The starting design is a nanobody of 119 residues, set against a helical face of a toxin from Sphingomonadaceae, or possibly one domain of that toxin.

Target sequence: MTSIAFAPGARNDLIDIWSYTFDHWGVEQADAYTADIHAALHAAADQSPKAQSINMVRAGYWRIRTGSHICYFTRADKDIIVMRILHERMDAASIL

Starting nanobody: QVQLVESGGGLVQPGGSLRLSCAASGSGIGFYLMGWYRQAPGEQRESVASMLLAFIPDYADSVKGRFTISRDNAKNTVALQMNSLKPEDTAVYYCHARTIKFGVYTEYWGQGTQVTVSS

The predicted pose of the binder on its target:
Amino acid sequence: MTSIAFAPGARNDLIDIWSYTFDHWGVEQADAYTADIHAALHAAADQSPKAQSINMVRAGYWRIRTGSHICYFTRADKDIIVMRILHERMDAASIL
Amino acid sequence: QVQLVESGGGLVQPGGSLRLSCAASGSGIGFYLMGWYRQAPGEQRESVASMLLAFIPDYADSVKGRFTISRDNAKNTVALQMNSLKPEDTAVYYCHARTIKFGVYTEYWGQGTQVTVSS
Repeated sequence: MTSIAFAPGARNDLIDIWSYTFDHWGVEQADAYTADIHAALHAAADQSPKAQSINMVRAGYWRIRTGSHICYFTRADKDIIVMRILHERMDAASIL
Repeated sequence: QVQLVESGGGLVQPGGSLRLSCAASGSGIGFYLMGWYRQAPGEQRESVASMLLAFIPDYADSVKGRFTISRDNAKNTVALQMNSLKPEDTAVYYCHARTIKFGVYTEYWGQGTQVTVSS
């Protein structure tokens, strides 16, 4: 069906998010929060209207918010490639 | 430090199923890339399946559709469900954990569990 691929930066971001959440709230919360990120990405792959094109900031990029994080991704055919998952307070324009 | 102990290996007929389990002790496994490797006699150890978090699996082409990796970070376990087993799946299967954090490389191996697929 649709697939979600994770670029190396996004994989690293996920581990950092999991680790931070684990350190503060334990394993159940870390799993639940990253599962919510994954669910939002599935919604984005299914063309959720919550996914926004940000072509004016970076050509070909999209974003979708989940919790305190924003997932930045590109589309390839029916698949998405997650590039970064950044905290909402981060300056994405300078990072992307 | 992490210690890995595999279980669930054994003798099974072609077309059969086995479920391997890996119990981790020491620290939690949630931020490791967890996976399974195998080594047949006279062959190099090869990756079979790996899983980042609970939702990013990767599989060797030879096992796609037949094997399923899963993990439970609360219980510090990772499992490999092996269906439609073939004689060429015969090998010692090793649980493996590796960091993927930038600048940090740590890796752990279990002692292995034998899987034999034979009529």

Numbering runs sequentially along each chain, with no antibody scheme applied. Every structure and binding effect described here is predicted by a model, not measured in an experiment.

The nanobody's CDR2 makes most of the contacts. Its Leu52, Leu53, Phe55 and Ile56 cover the target's Phe6, Arg11, Leu14, Ile15, Trp18, Thr34 and His38, and its Asp58 forms a salt bridge with Arg11. Phe31 in CDR1 lies against the target's Ile15 and Trp18, and Ile100 in CDR3 also meets Ile15. From the framework, Asn73 touches the target's Trp18 and hydrogen-bonds to Asp31.

Each variant is built on the best design so far, called the reference, and compared with it. All replacements are in the binder.

## Leucine at 100

The binder's Ile100 rests against the target's Ile15. What happens with I100L, which only moves a branch of the side chain?

The variant comes out behind in the prediction. It has no reliable pose, so contacts cannot explain why such a similar residue fares worse.

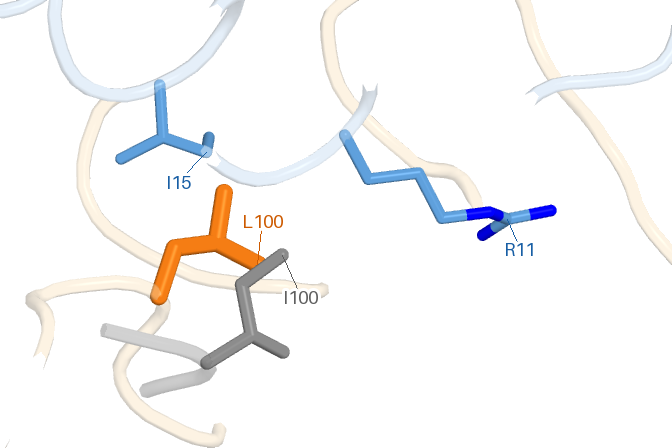
I100L is laid onto the earlier pose near Arg11 and Ile15, with the old side chain gray, the new one orange and target residues blue. Each close-up shows one of several predicted models, with close polar atoms joined by dashes; the discussion ignores those that don't recur across predictions.

## Alanine at 101

The binder's Lys101 only grazes the target's Asn12, Ile15 and Asp16. Does trimming it with K101A matter?

In the prediction it comes out behind, and the model cannot place it with confidence. The lysine's length or charge may contribute more than its light contacts suggest.

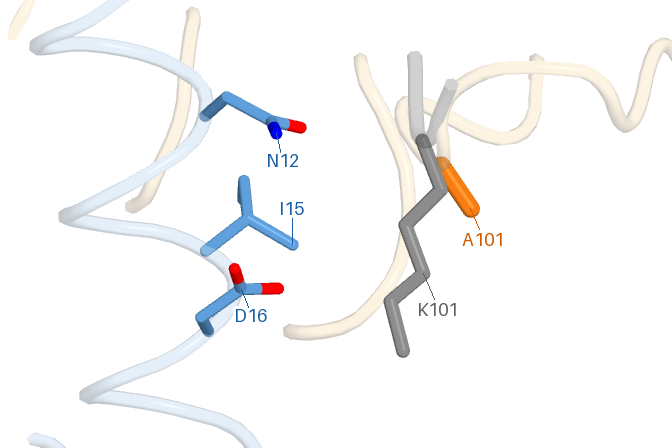
K101A is laid onto the earlier pose beside target Asn12, Ile15 and Asp16.

## Leucine at 30

Gly30 in CDR1 just brushes the target's Trp18. What does G30L do by adding a hydrophobic side chain?

This variant comes out far ahead in the prediction and becomes the reference. Leu30 packs against the target's Trp18 and Val27, and the pose shifts. The binder's Tyr32 takes over Ile15 and Trp18 from Phe31, Asn73 leaves Trp18, and Phe55 reaches the target's Phe6. The gain probably reflects both newly buried nonpolar surface and the reseating of the nanobody.

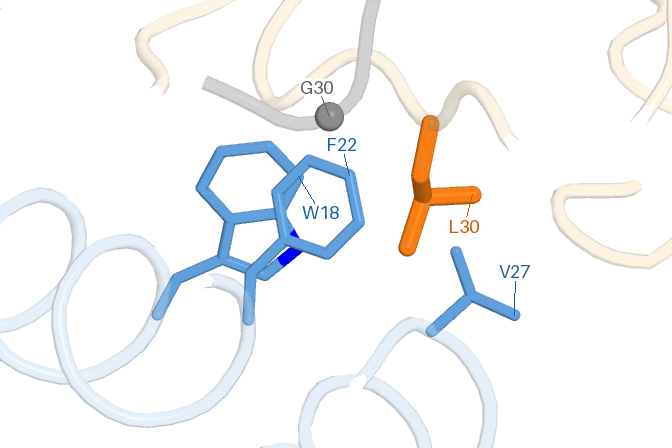
G30L is shown with target Trp18, Phe22 and Val27.

## Positions 30 and 58

The binder's Leu30 now sits on Trp18 and Val27, while its Asp58 pairs with Arg11. How does L30G fare together with D58E?

The pair comes out far behind in the prediction. Glu58 keeps the salt bridge, but Gly30 hardly reaches Trp18 and the pose moves again. The binder's Phe31 returns to Trp18 and its Lys101 hydrogen-bonds to Ser19, while Tyr32 loses its packing and Phe55 leaves Phe6. Losing the leucine is the likely cause, given the previous variant, though D58E is not tested alone.

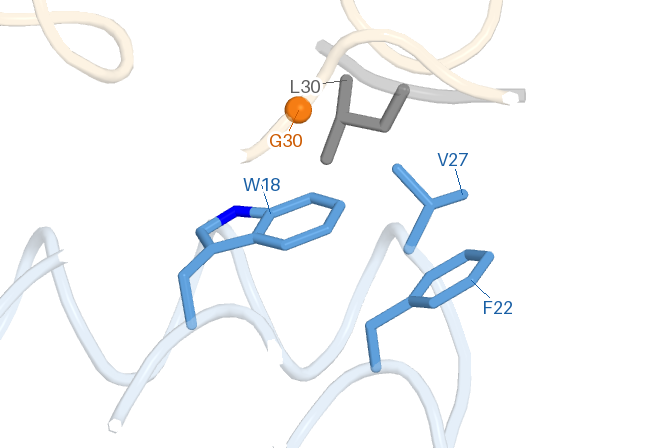
L30G is shown with target Trp18, Phe22 and Val27.

## Isoleucine at 102

In the reference, which keeps Leu30, the binder's Phe102 packs on the target's Asp23 and makes a backbone hydrogen bond to it. What follows from F102I?

The prediction has it coming out far behind. Ile102 makes no lasting target contact, the binder's Lys101 slips off Phe22, and its Phe55 leaves Leu14. A backbone bond needs no particular side chain, so the flat ring may be what holds the loop in position to make it.

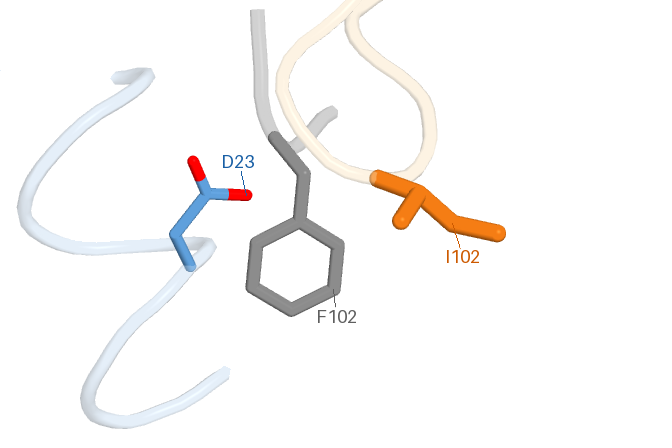
F102I is shown beside target Asp23.

## Positions 29 and 55

The binder's Ile29 has no consistent contact, whereas its Phe55 lies on the target's Phe6, Leu14 and His38. What comes of combining I29W and F55L?

Together they come out far behind in the prediction. Trp29 only skims the target's Val27 and Asp31, and Leu55 trades Phe6 and Leu14 for Thr34 and Ala35 while keeping His38. The binder's Ile56 gains His38, but Leu52 loses Arg11 and Ile100 loses Trp18. This variant alone cannot divide the loss between the replacements.

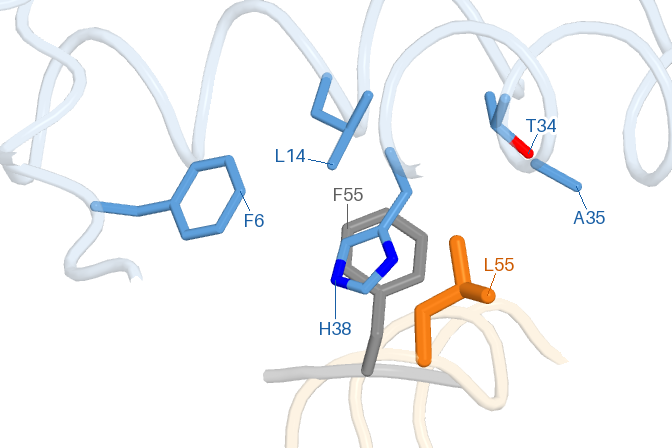
F55L is shown with target Phe6, Leu14, Thr34, Ala35 and His38.

## Tyrosine at 102

Return to the binder's Phe102, packed against and backbone-bonded to Asp23. What does the added hydroxyl of F102Y change?

The variant comes out about level in the prediction, and the reference stays. Tyr102 keeps both interactions, which suggests that the ring matters and the hydroxyl adds little.

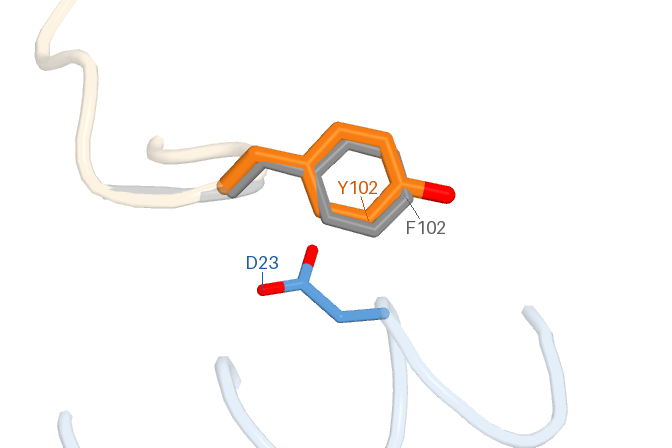
F102Y is shown beside target Asp23.

## Glutamine at 28

The binder's Gly28 lies at the edge of the interface, in faint contact with the target's Phe22 and Val27. What is the effect of G28Q?

It comes out far behind in the prediction, with no dependable pose. Contacts give no explanation, but glycine may permit a backbone turn or a close approach that glutamine cannot.

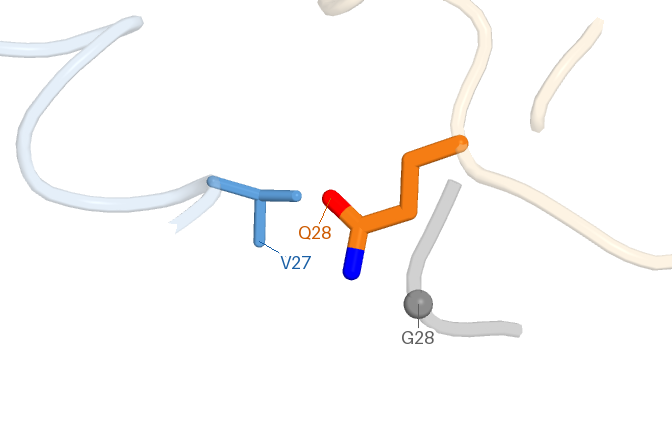
G28Q is laid onto the earlier pose near target Val27.

## Leucine at 55

The binder's Phe55 spans Phe6, Leu14 and His38. How does F55L do on its own?

Alone, it also comes out far behind in the prediction, so this replacement is enough for a large loss without I29W. Leu55 again settles on Thr34, Ala35 and His38, and the binder's Ile100 loses Trp18. Leucine is hydrophobic, but seems too small to bridge the patch as the ring does.

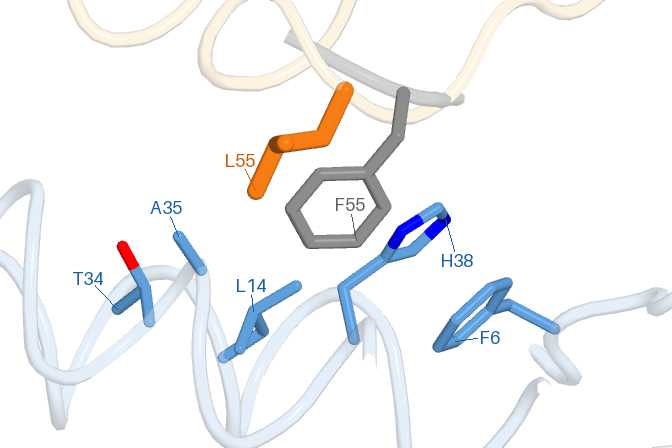
F55L is shown among target Phe6, Leu14, Thr34, Ala35 and His38.

## Positions 32 and 55

The binder's Tyr32 covers Ile15 and Trp18, and its Phe55 covers Phe6, Leu14 and His38. Where do Y32A and F55N leave the design?

It comes out far behind in the prediction, and no convincing pose emerges. Removing both rings plausibly strips away too much nonpolar packing, though their shares cannot be separated.

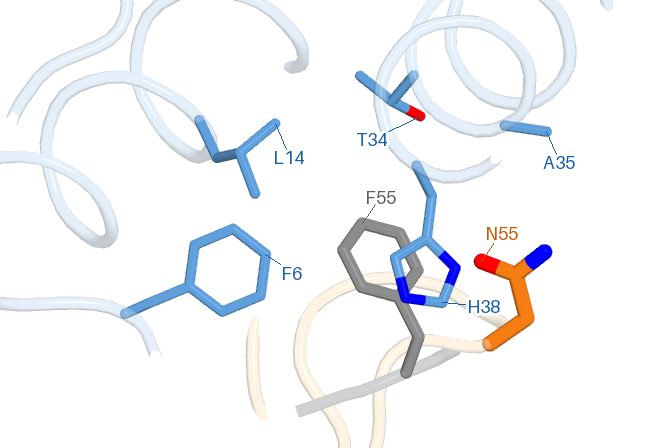
F55N is shown with target Phe6, Leu14, Thr34, Ala35 and His38.

## Positions 32 and 56

With the binder's Tyr32 on Ile15 and Trp18 and its Ile56 on Phe6, what do Y32E and I56V bring?

This combination comes out behind in the prediction. Val56 keeps Phe6 and adds Arg11, but Glu32 holds only Trp18, and the binder's Ile100 loses that residue. A carboxylate is probably a poor cover for nonpolar Ile15, although neither replacement is isolated.

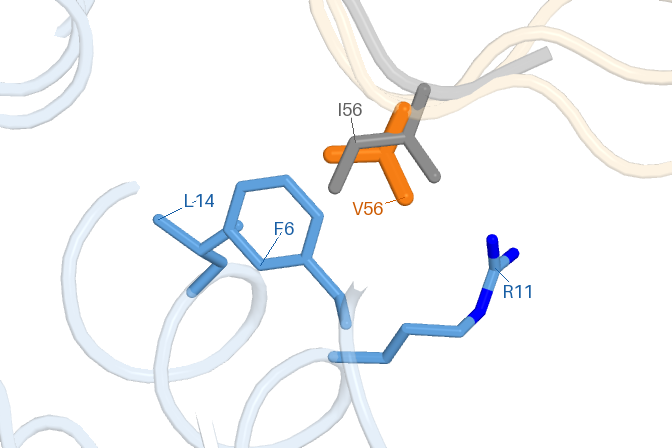
I56V is shown with target Phe6, Arg11 and Leu14.

## Arginine at 101

In the reference pose, the binder's Lys101 lies along the target's Phe22. Does K101R, which keeps the charge, make a difference?

Arginine comes out ahead in the prediction, and this variant becomes the reference. Arg101 still packs on Phe22 and adds a salt bridge to the target's Asp23. Its longer reach and flat guanidinium group seem to suit an aromatic ring next to an acid.

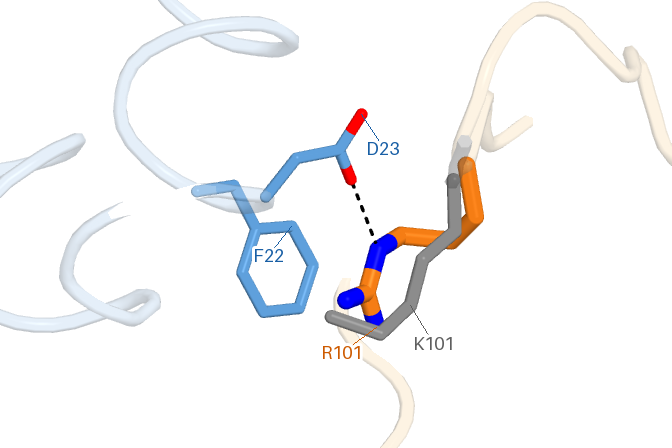
K101R is shown with target Phe22 and Asp23.

## Positions 54 and 100

The binder's Ala54 makes no regular contact, and its Ile100 now only brushes Ile15, Trp18, Ser19 and Asp23. What happens with A54S and I100K?

The pair comes out ahead in the prediction, and both are carried into the new reference. Lys100 forms a salt bridge with the target's Asp16, packs on Ser19 and makes a backbone hydrogen bond to it. Ser54 still has no stable contact. That points toward the lysine, but no variant separates the two.

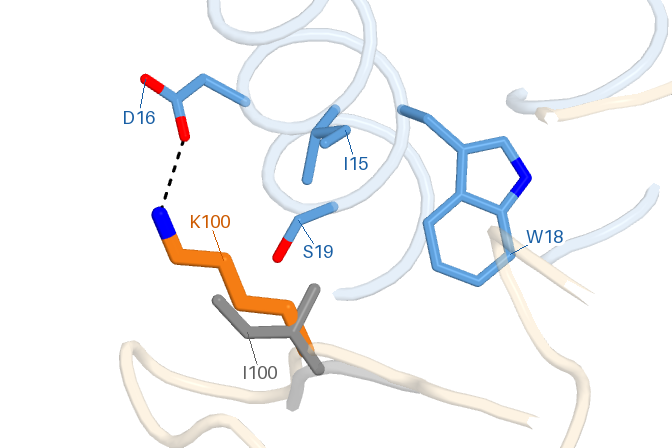
I100K is shown with target Ile15, Asp16, Trp18 and Ser19.

## Glycine at 53

The binder's Leu53 nestles among the target's Leu14, Trp18 and Thr34. What if L53G removes its side chain?

In the prediction the variant comes out far behind, and its placement is uncertain. Glycine would leave this largely hydrophobic hollow empty and might also loosen CDR2.

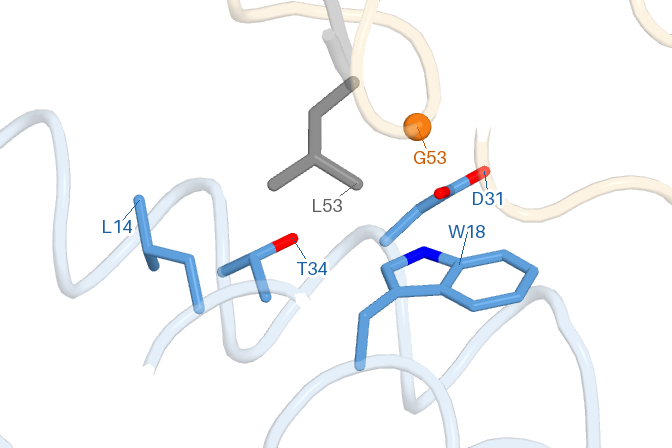
L53G is shown with target Leu14, Trp18, Asp31 and Thr34.

## Position 102 revisited

The binder's Phe102 still packs on and bonds to Asp23, but now follows Lys100 and Arg101. How does F102Y fare in this setting?

Once more it comes out roughly even in the prediction, so the reference keeps phenylalanine. The packing and backbone bond persist, and either ring appears to serve.

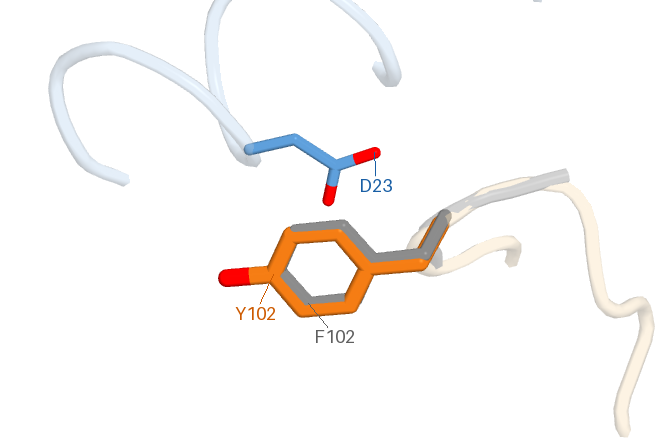
F102Y is shown next to target Asp23.

## Valine at 101

The binder's Arg101 engages both Phe22 and Asp23. What does R101V do with a short, nonpolar side chain?

Valine comes out behind in the prediction. It keeps Phe22, and the binder's Leu30 picks up Trp18, but the salt bridge is gone. Nonpolar packing alone appears to use only part of this site.

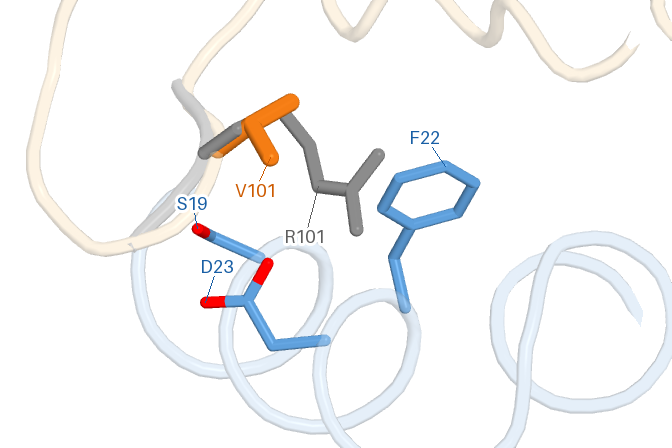
R101V is shown with target Ser19, Phe22 and Asp23.

## Lysine at 101

Start again from Arg101 on the target's Phe22 and Asp23. With Lys100 now next door, what does R101K do?

This variant, too, comes out behind in the prediction. Yet Lys101 makes both the packing and the salt bridge here, and the binder's Leu30 gains Trp18, so contacts alone do not explain the loss. Arginine may offer better hydrogen-bond geometry or a broader face against the ring.

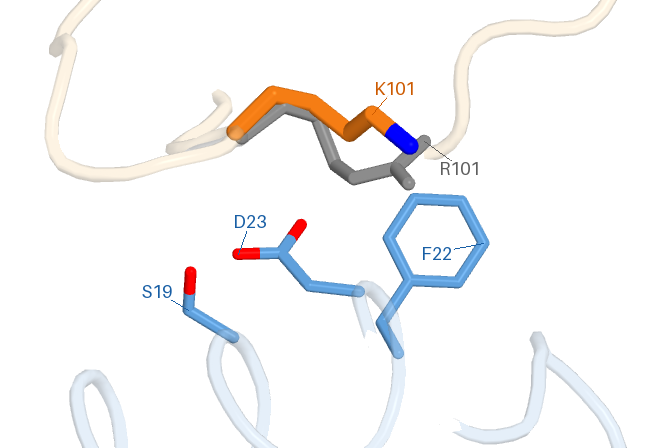
R101K is shown with target Ser19, Phe22 and Asp23.

## Positions 100 and 101

The binder's Lys100 engages Asp16 and Ser19, and its Arg101 engages Phe22 and Asp23. How do K100Y and R101Q compare?

They come out far behind in the prediction. Tyr100 packs on Trp18, Ser19 and Asp23 and hydrogen-bonds to Asp23, Gln101 keeps Phe22, and the binder's Tyr105 bonds to Ser19. However, both CDR3 salt bridges vanish, as does the one from Asp58 to Arg11, and Leu30 leaves Phe22. The new neutral contacts apparently cannot make up for these losses, though neither replacement is tested alone.

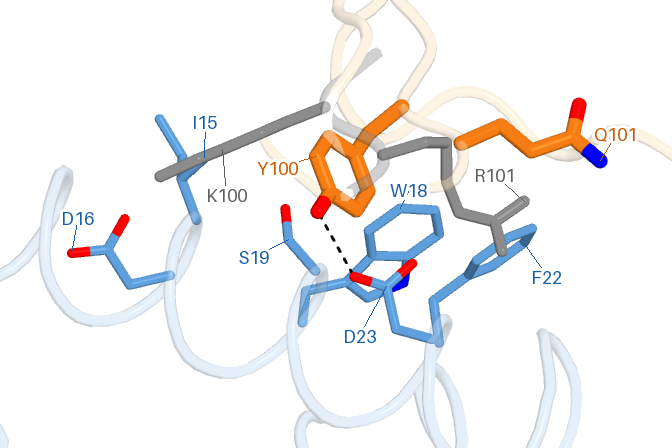
K100Y and R101Q are shown with target Ile15, Asp16, Trp18, Ser19, Phe22 and Asp23.

## Isoleucine at 53

The binder's Leu53 touches Leu14, Trp18 and Thr34. What results from L53I, a replacement of equal size?

Isoleucine comes out far behind in the prediction. It retains only Trp18, and the pose shifts. The binder's Phe55 loses Phe6, Leu14 and His38, while its Leu30 gains Trp18, Ile56 gains His38 and Ser50 bonds to Arg11. Branching closer to the backbone probably spoils the fit and displaces CDR2.

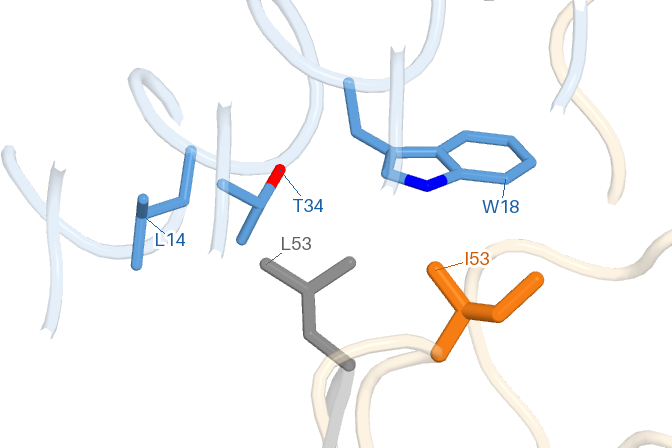
L53I is shown with target Leu14, Trp18 and Thr34.

## What the target wants

The best design carries G30L, A54S, I100K and K101R. It comes out far ahead of the start in the prediction, and its interface is modelled with confidence.

Final nanobody: QVQLVESGGGLVQPGGSLRLSCAASGSGILFYLMGWYRQAPGEQRESVASMLLSFIPDYADSVKGRFTISRDNAKNTVALQMNSLKPEDTAVYYCHARTKRFGVYTEYWGQGTQVTVSS

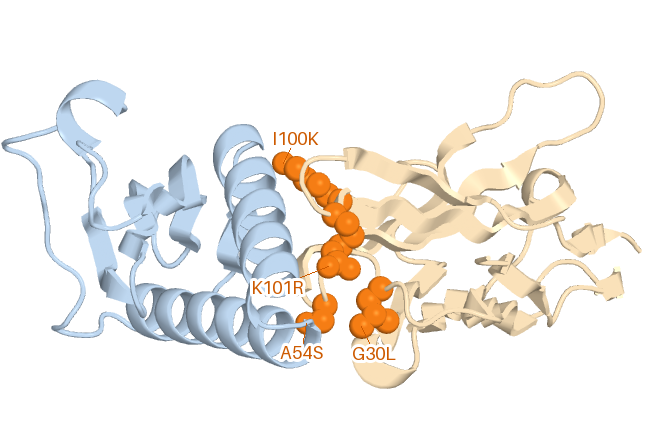
The final complex shows the target in pale blue and the binder in pale orange, with side chains that differ from the start as orange spheres.

The predictions favor a closely fitted hydrophobic CDR2. The binder needs leucine at 53 against the target's Leu14, Trp18 and Thr34, and a phenylalanine ring at 55 across Phe6, Leu14 and His38. Its Leu52, Ile56 and Asp58 complete this patch, with Asp58 pairing with the target's Arg11, although their individual worth is untested.

In CDR1, the predictions favor glycine at 28 and leucine at 30, which ends up against the target's Phe22. Tyr32, over Ile15 and Trp18, is probably worth keeping too.

In CDR3, they favor positive charge facing the target's acids: arginine at 101 for Phe22 and Asp23, and probably lysine at 100 for Asp16. Position 102 should present an aromatic ring to Asp23, either phenylalanine or tyrosine.

The predictions argue against shrinking the hydrophobic anchors, removing the CDR3 charges, or assuming that similar residues are interchangeable. Isoleucine for leucine at 53 and lysine for arginine at 101 both lose ground, which suggests that shape counts here along with chemical class.